The target is a GNAT family N-acetyltransferase from Chloroflexota.

Target sequence: MTWGSRRCVMEVRRIRADEGAALREVRLRALRLAPEAFHTTLDEASLHPEAEWHDRAARGASGAYEAMFVVDRGGGLLGGMIYTNALADPPHDAFISSMYLDEDLRGGGMADALMQAAESWARAMGSPRVELWASYGNQRARRFYERHGYVLGGVDEPWERGGGSSLYVKDLESEVRAAD

Starting binder: ESLYELFLKYARKNPELTRKVLAEFHRLFRDFRRGDDSGLSFEKLKERFEEIVERFLERLDERSGLSPEEKEKLRRYFRQYLEDLLDFHNFFFQ

Co-folded model of the target and the binder:
Amino acid sequence: MTWGSRRCVMEVRRIRADEGAALREVRLRALRLAPEAFHTTLDEASLHPEAEWHDRAARGASGAYEAMFVVDRGGGLLGGMIYTNALADPPHDAFISSMYLDEDLRGGGMADALMQAAESWARAMGSPRVELWASYGNQRARRFYERHGYVLGGVDEPWERGGGSSLYVKDLESEVRAAD
Amino acid sequence: ESLYELFLKYARKNPELTRKVLAEFHRLFRDFRRGDDSGLSFEKLKERFEEIVERFLERLDERSGLSPEEKEKLRRYFRQYLEDLLDFHNFFFQ
Repeated sequence: MTWGSRRCVMEVRRIRADEGAALREVRLRALRLAPEAFHTTLDEASLHPEAEWHDRAARGASGAYEAMFVVDRGGGLLGGMIYTNALADPPHDAFISSMYLDEDLRGGGMADALMQAAESWARAMGSPRVELWASYGNQRARRFYERHGYVLGGVDEPWERGGGSSLYVKDLESEVRAAD
Repeated sequence: ESLYELFLKYARKNPELTRKVLAEFHRLFRDFRRGDDSGLSFEKLKERFEEIVERFLERLDERSGLSPEEKEKLRRYFRQYLEDLLDFHNFFFQ
């Protein structure tokens, strides 16, 4: 007898409302592995009750003003995330934060897919621009954003826990006209 | 009832007020990122954010009535919101 096998499919998709536990796990892993990347500390996040992670997943899954996209590793595991926030009426600049991708998933197009999902959502909201911050010391990330059309916004933020970050900005309106 | 469902309940009753408070948050973070607040620190950003939240809750209470429990739940909702917005991005491409 031959057993059927299920193909493991890794994909970028919007988070689901029932993924609070999975969100907690990937968020705490990101905080442990890259603490300089986040304002929130691992200690702070570890103290949040389970109900709070459920609320965060629900906001990301169906929020009118925010969305979270994730890399689905299969088996109930998430391998990456990106958070975006925007207003549609009146339209406001979108803001991207909390971007993370597991090390073994880097360099294979997953980061591109996360960014594209967040930007597509921001465009659907009518945002004229997307803003994000990139660490000074992370030249690969900065080149990634520049490849995606982000340019320096001329503002730097010294980070209390070391290093600093630069504001990057992408104008979504000029891309629409250029594509015509 | 989750914190998000509670927020939605009052946001639907008060759409203009909700849009205004979210726009105030976006302006605050834009100004912080662009250096518009002279001497601004991370701690001052949090202080300004909490002031905006308290004014919003006061206006909601005036228009729709809020129990003390509902006010505290909405404060917790906005603390989560702030954490998500403040997790600035240092994506690593090792």

All structures and binding effects described here are computed predictions, not laboratory measurements.

## Mutant 1

What's the verdict on F to L at binder positions 42 and 93? Neutral: predicted binding matches the starting design, which is kept. In helix 3, L42 still meets target H39 and adds W159. In the tail, L93 trades a patch including target A141 and F144 for A34. Neither ring seems essential here.

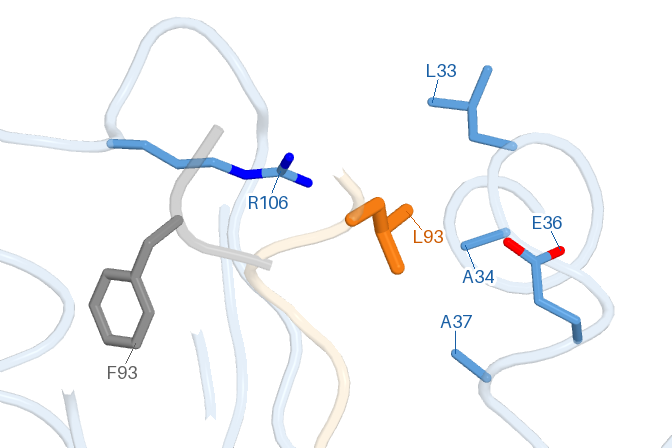
F to L at position 93 (old side chain gray, new orange), with the old binder overlaid on the new pose and target A34, E36 and R106 in blue. Only one of the repeated predictions is pictured each time, with dashes for its possible hydrogen bonds; the text follows the consensus of the predictions, so the two can differ.

## Mutant 2

Do Q to V at position 80 and L to P at position 85 hurt or help? They are predicted to hurt, though the mutant cannot be placed reliably. Q80 originally lies against target E52 and R56, and L85 against target N85 and F95. Both sit in helix 4, which proline could plausibly disrupt.

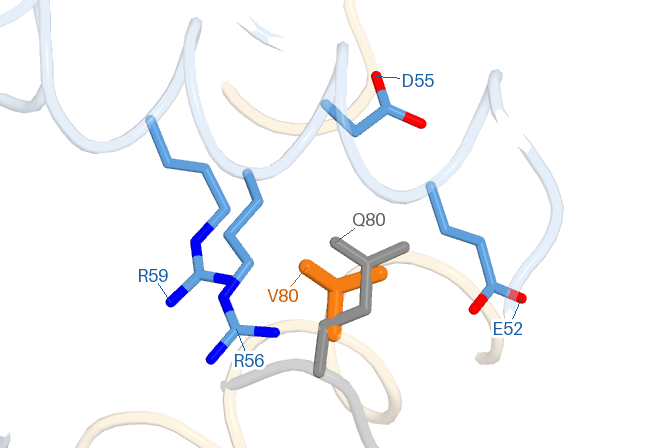
Q to V at position 80, with target E52, R56 and R59.

## Mutant 3

Will the target be bound less tightly after L to A at position 22 and F to M at position 88? No, about equally tightly in the model, so neither is kept. In helix 2, A22 loses target Y65, keeps L87 and gains A88. M88 retains target W133 but loses F95 and W159. The binder repositions, perhaps compensating.

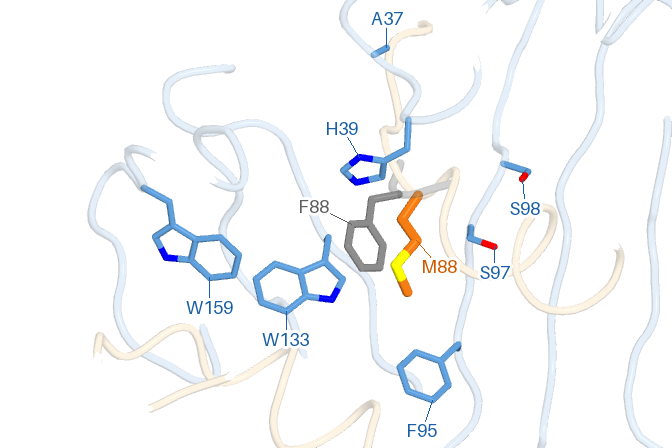
F to M at position 88, with target F95, W133 and W159.

## Mutant 4

How do D to E at position 84, N to P at position 90 and F to R at position 92 fare? Favourably: predicted binding improves, making this the best design so far. The longer E84 keeps salt bridges to target R27 and R56, loses the one to R59, and escapes the like charge of target E66. P90 gives up target A37, while R92 lies against target R106 despite their shared charge. Relieving the acid repulsion may help, but no substitution is isolated.

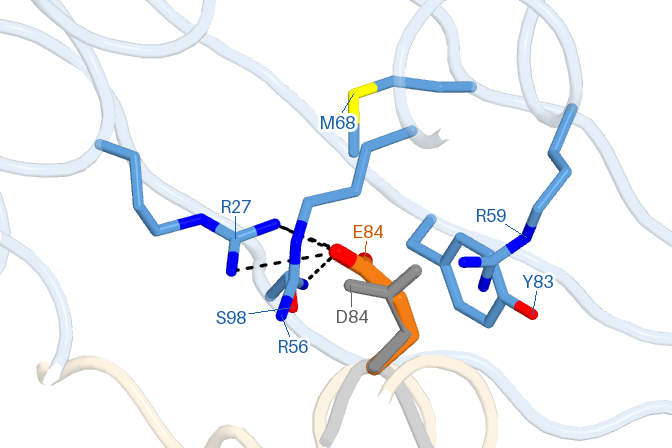
D to E at position 84, with target R27, R56 and R59.

## Mutant 5

Do R to L at position 33 and Q to R at position 80 help or hurt? They hurt predicted binding and are dropped. The loop residue L33 keeps target F95 and W133 but cannot continue the salt bridge to E131. R80 pairs with target E52, but loses a hydrogen bond to R59 and brings positive charge near R56. Either could be responsible.

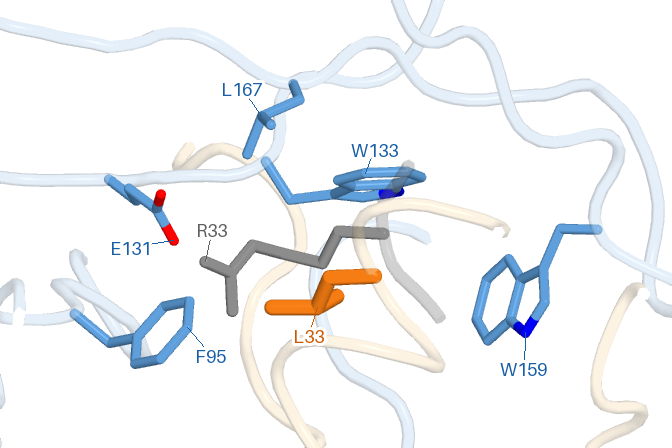
R to L at position 33, with target F95, E131 and W133.

## Mutant 6

Will the target be held less tightly after H to Y at position 89? No, far more tightly by prediction, and this becomes the best design so far. H89, just past helix 4, touches target A30 and S98, whereas Y89 lies against W133. As the binder resettles, P90 also reaches target W133 and F88 gains target F95. The larger ring probably helps organize a cluster around the tryptophan.

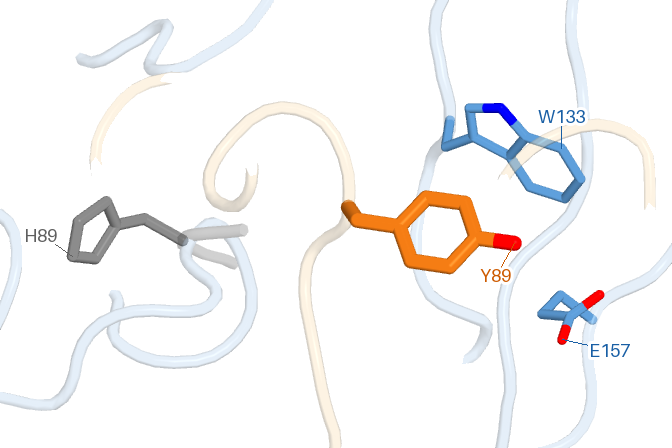
H to Y at position 89, with the old binder overlaid on the new pose and target W133 and E157 drawn.

## Mutant 7

What's the verdict on F to W at position 32? Very unfavourable, with much weaker predicted binding, so F32 stays. Neither ring makes lasting contact with the target, leaving the loss unexplained by contacts. The bulkier tryptophan might disturb the binder's own loop.

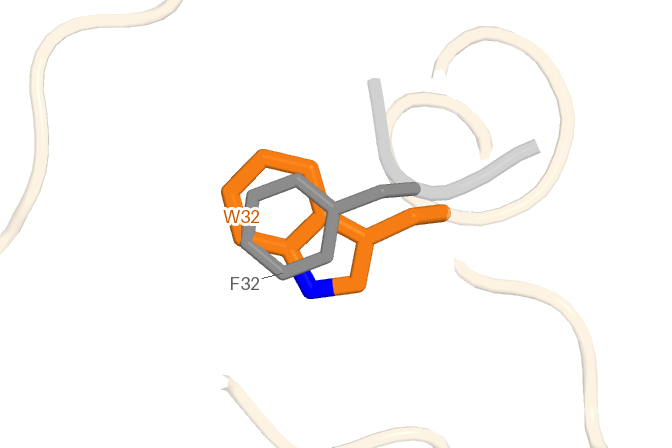
F to W at position 32, with no target residue near enough to draw.

## Mutant 8

Do L to I at position 3, F to V at position 42 and F to L at position 88 hurt or help? They hurt greatly in the model, and none is kept. I3 loses a backbone hydrogen bond to target D55, while V42 keeps target H39 and adds W159. F88 nestles among target F95, E131, L132 and W133, but L88 only grazes W133 in a shifted complex. That lost packing is a likely cause, although methionine was tolerated before Y89 arrived.

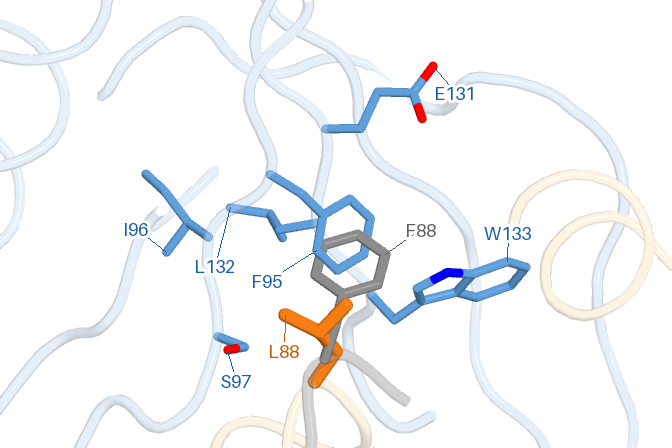
F to L at position 88, with target F95, L132 and W133.

## Mutant 9

Will binding be looser after R to L at position 27 and Q to S at position 80? No, it is predicted to be tighter, and this is now the best design so far. In helix 2, L27 exchanges a salt bridge with target D89 for contact with H92, and neighbouring binder H26 gains hydrogen bonds to target N85 and the D93 backbone. Where Q80 simply rests on target E52, S80 hydrogen bonds to E52 and R59. A small hydroxyl may suit these mixed charges, though the pair shares the credit.

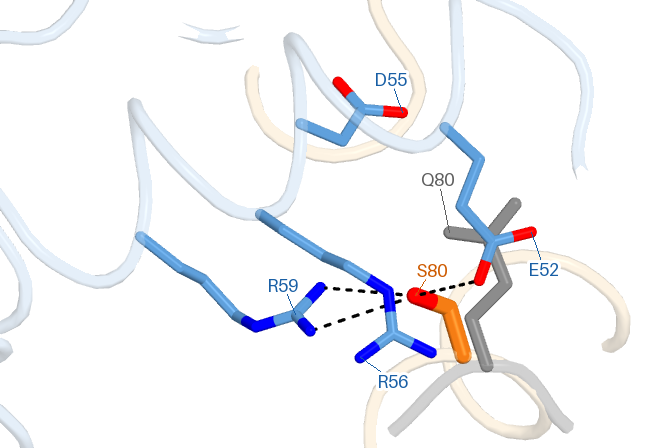
Q to S at position 80, with target E52 and R59.

## Mutant 10

How does Y to F at position 81 fare? Very unfavourably: predicted binding is much weaker, so Y81 stays. This helix 4 tyrosine lies against target R59 and E66 and hydrogen bonds to N85. Phenylalanine merely touches N85, the binder moves, and its H26 also loses a bond to target N85. The hydroxyl appears to anchor a polar network.

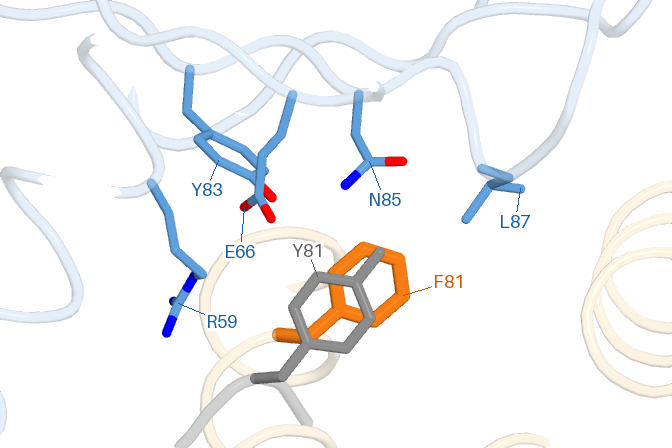
Y to F at position 81, with target R59, E66 and N85.

## Mutant 11

Do H to I at position 26, Y to F at position 81 and Q to R at position 94 help or hurt? They hurt predicted binding badly and are discarded. I26 keeps target L87 but loses the hydrogen bonds to N85 and the D93 backbone. F81 again lacks its bond to target N85, and R94 finds no stable partner. Since F81 alone is so costly, the other two cannot be judged.

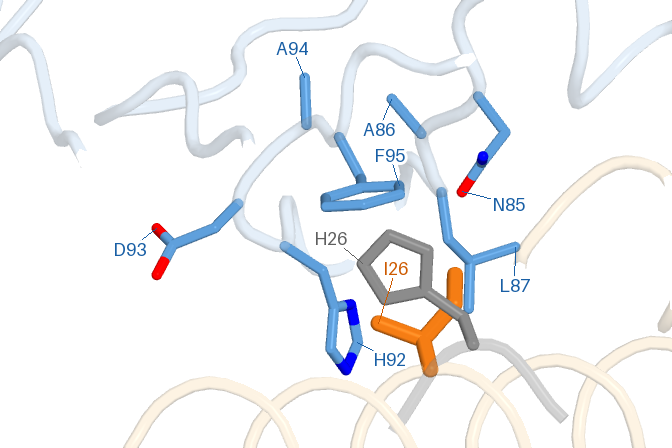
H to I at position 26, with target N85, L87 and D93.

## Mutant 12

Will the target be bound less tightly after R to S at position 92? Yes, far less tightly in the model, so R92 stays. By now this tail arginine forms a salt bridge with target E44 and hydrogen bonds to the H39 backbone. Short, uncharged serine loses both, and in the rearranged complex its backbone bonds to target R106. Reach and charge both seem to matter.

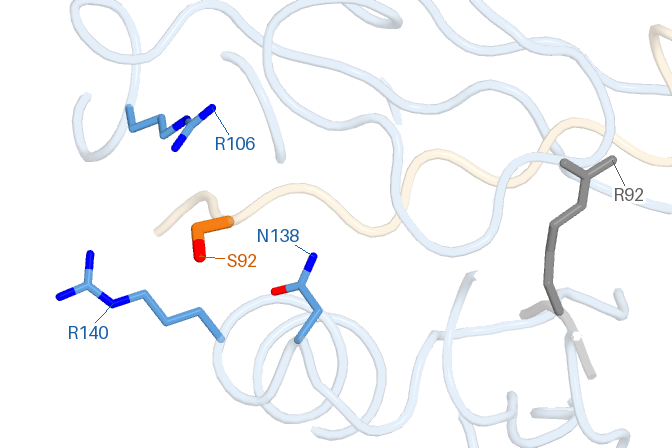
R to S at position 92, with the old binder overlaid on the new pose and target R106, N138 and R140 drawn.

## Mutant 13

What's the verdict on A to G at position 11 and F to H at position 29? Unfavourable, with weaker predicted binding, and neither is kept. Position 11 stays clear of the target, and H29 meets target F95 more fully than F29 does. The contacts do not explain the loss, but glycine could loosen helix 1, or histidine could support helix 2 less well.

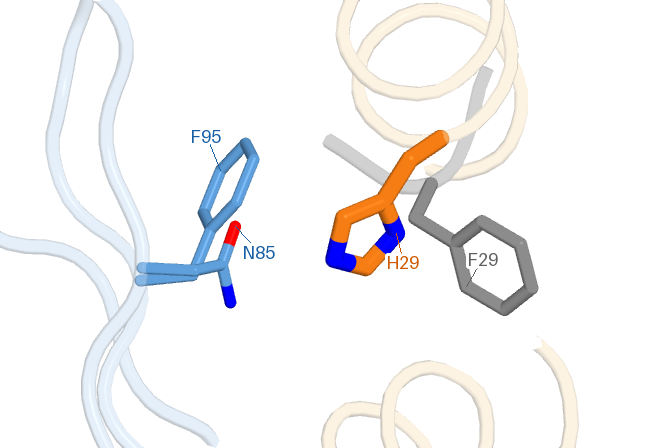
F to H at position 29, with target N85 and F95.

## Mutant 14

Do R to H at position 34 and F to G at position 91 hurt or help? Neither, by prediction, so the best design so far stands. R34 only brushes target E157, while H34 bonds to it through the backbone. G91 gives up ring contacts with target W133, E157, W159 and S165 but forms backbone hydrogen bonds with E36 and F38. These may offset the missing ring.

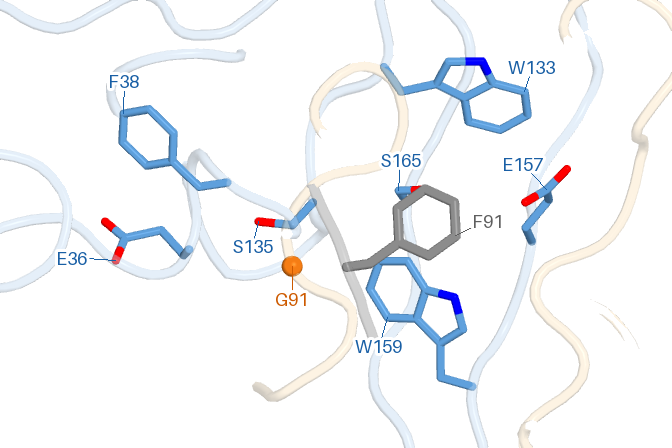
F to G at position 91, with target E36, F38, W133 and W159.

## Mutant 15

Will binding be looser after Q to R at position 94? No, it is predicted to be about equally tight, and Q94 stays. This terminal glutamine skims target E160 and R161. Arginine instead hydrogen bonds to the backbone of target P35 and touches E36 and W159. Contacts at a presumably mobile chain end seem to add little.

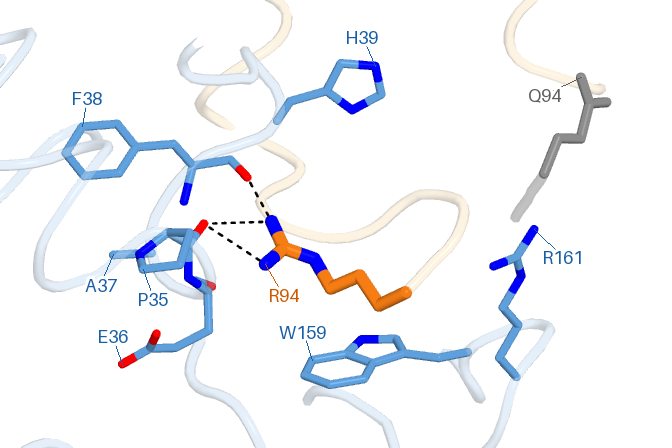
Q to R at position 94, with the old binder overlaid on the new pose and target P35, E36 and W159 drawn.

## Mutant 16

How do S to T at position 2 and L to M at position 85 fare? Neutrally: predicted binding is essentially unchanged, and neither is adopted. T2 loses serine's hydrogen bond to target D55. M85 keeps target F95 and adds Y83 and N85, so a flexible hydrophobic side chain appears to fit. Small gains and losses may cancel.

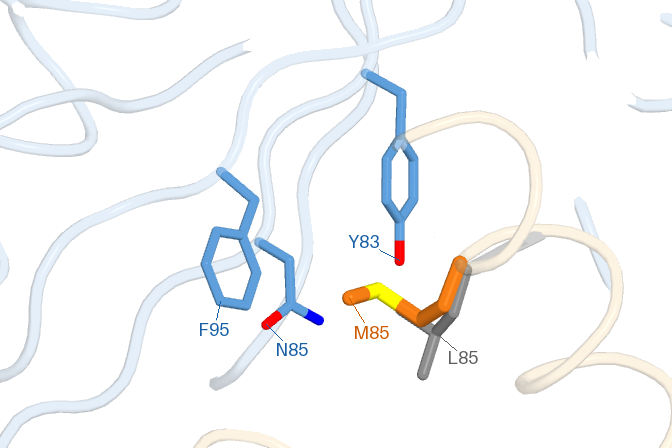
L to M at position 85, with target Y83, N85 and F95.

## Mutant 17

Do S to T at position 2, F to W at position 32 and Q to R at position 94 help or hurt? They hurt predicted binding severely and are dropped. T2 again loses the bond to target D55, R94 reaches target P35 and W159, and W32 has no lasting target contact. W32 is the likeliest cause, since it is damaging alone and the others appear in neutral mutants.

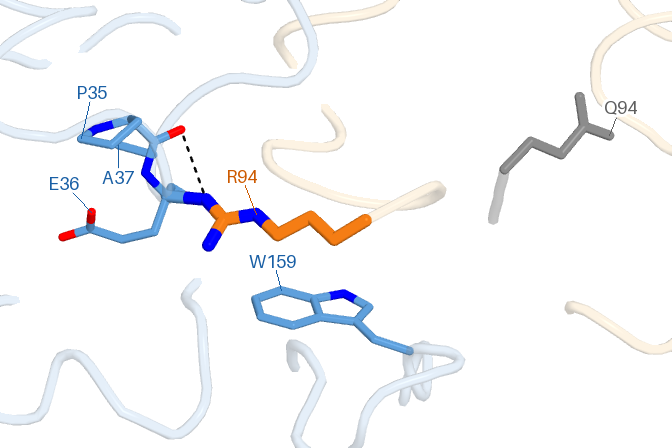
Q to R at position 94, with the old binder overlaid on the new pose and target P35 and W159 drawn.

## Mutant 18

Will the target be bound less tightly after L to R at position 22 and R to E at position 33? Yes, much less tightly by prediction, so neither is kept. R22 retains target Y65 and adds L87 and A88, putting a charge on a largely hydrophobic patch. R33 only grazes the target around W133, whereas E33 settles against F95 and W133, close to the like charge of E131. Either mismatch could explain the loss and the binder's displacement.

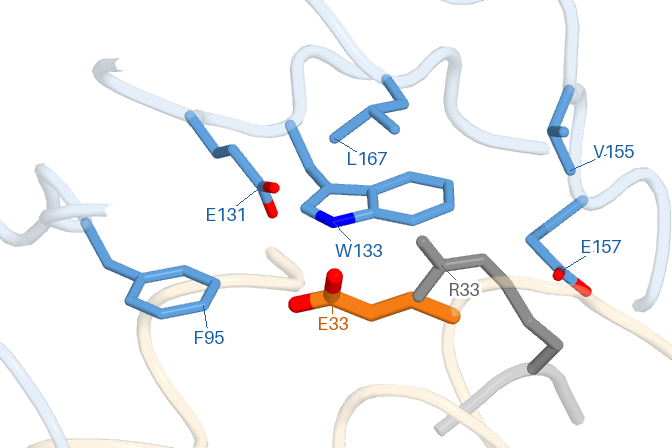
R to E at position 33, with target F95, E131 and W133.

## The best design

Which design comes out on top? Mutant 9, which is predicted to bind far better than the start and has a confidently modelled interface. It carries L27, S80, E84, Y89, P90 and R92.

Final binder: ESLYELFLKYARKNPELTRKVLAEFHLLFRDFRRGDDSGLSFEKLKERFEEIVERFLERLDERSGLSPEEKEKLRRYFRSYLEELLDFYPFRFQ

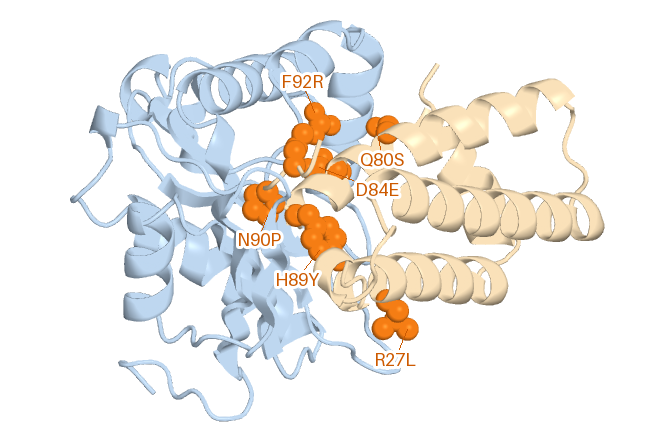
The whole final complex, with the target pale blue, the binder pale orange and side chains that differ from the start as orange spheres.

## What the target wants

What do the predictions favor? Binder helix 4 and the tail carry most of the interface. The clearest preferences, from single substitutions, are tyrosine at 81 to hydrogen bond with target N85, tyrosine at 89 against target W133, and arginine at 92 to reach target E44.

The favored design also has acids at 83, 84 and 87 facing the target's R27, R56 and R59 cluster, a small hydroxyl at 80, and hydrophobic residues at 85 and 88 against target F95, with F88 also meeting W133. Helix 2 adds leucines at 22 and 27 and a hydrogen-bonding histidine at 26. Support for these is less direct, while positions 91 and 94 appear more forgiving.

The predictions argue against tryptophan at 32, losing the hydroxyl at 81 and shortening 92 to serine. More tentatively, they discourage proline or glycine within the helices, leucine at 88, arginine at 22 or 80, and replacing the arginine at 33.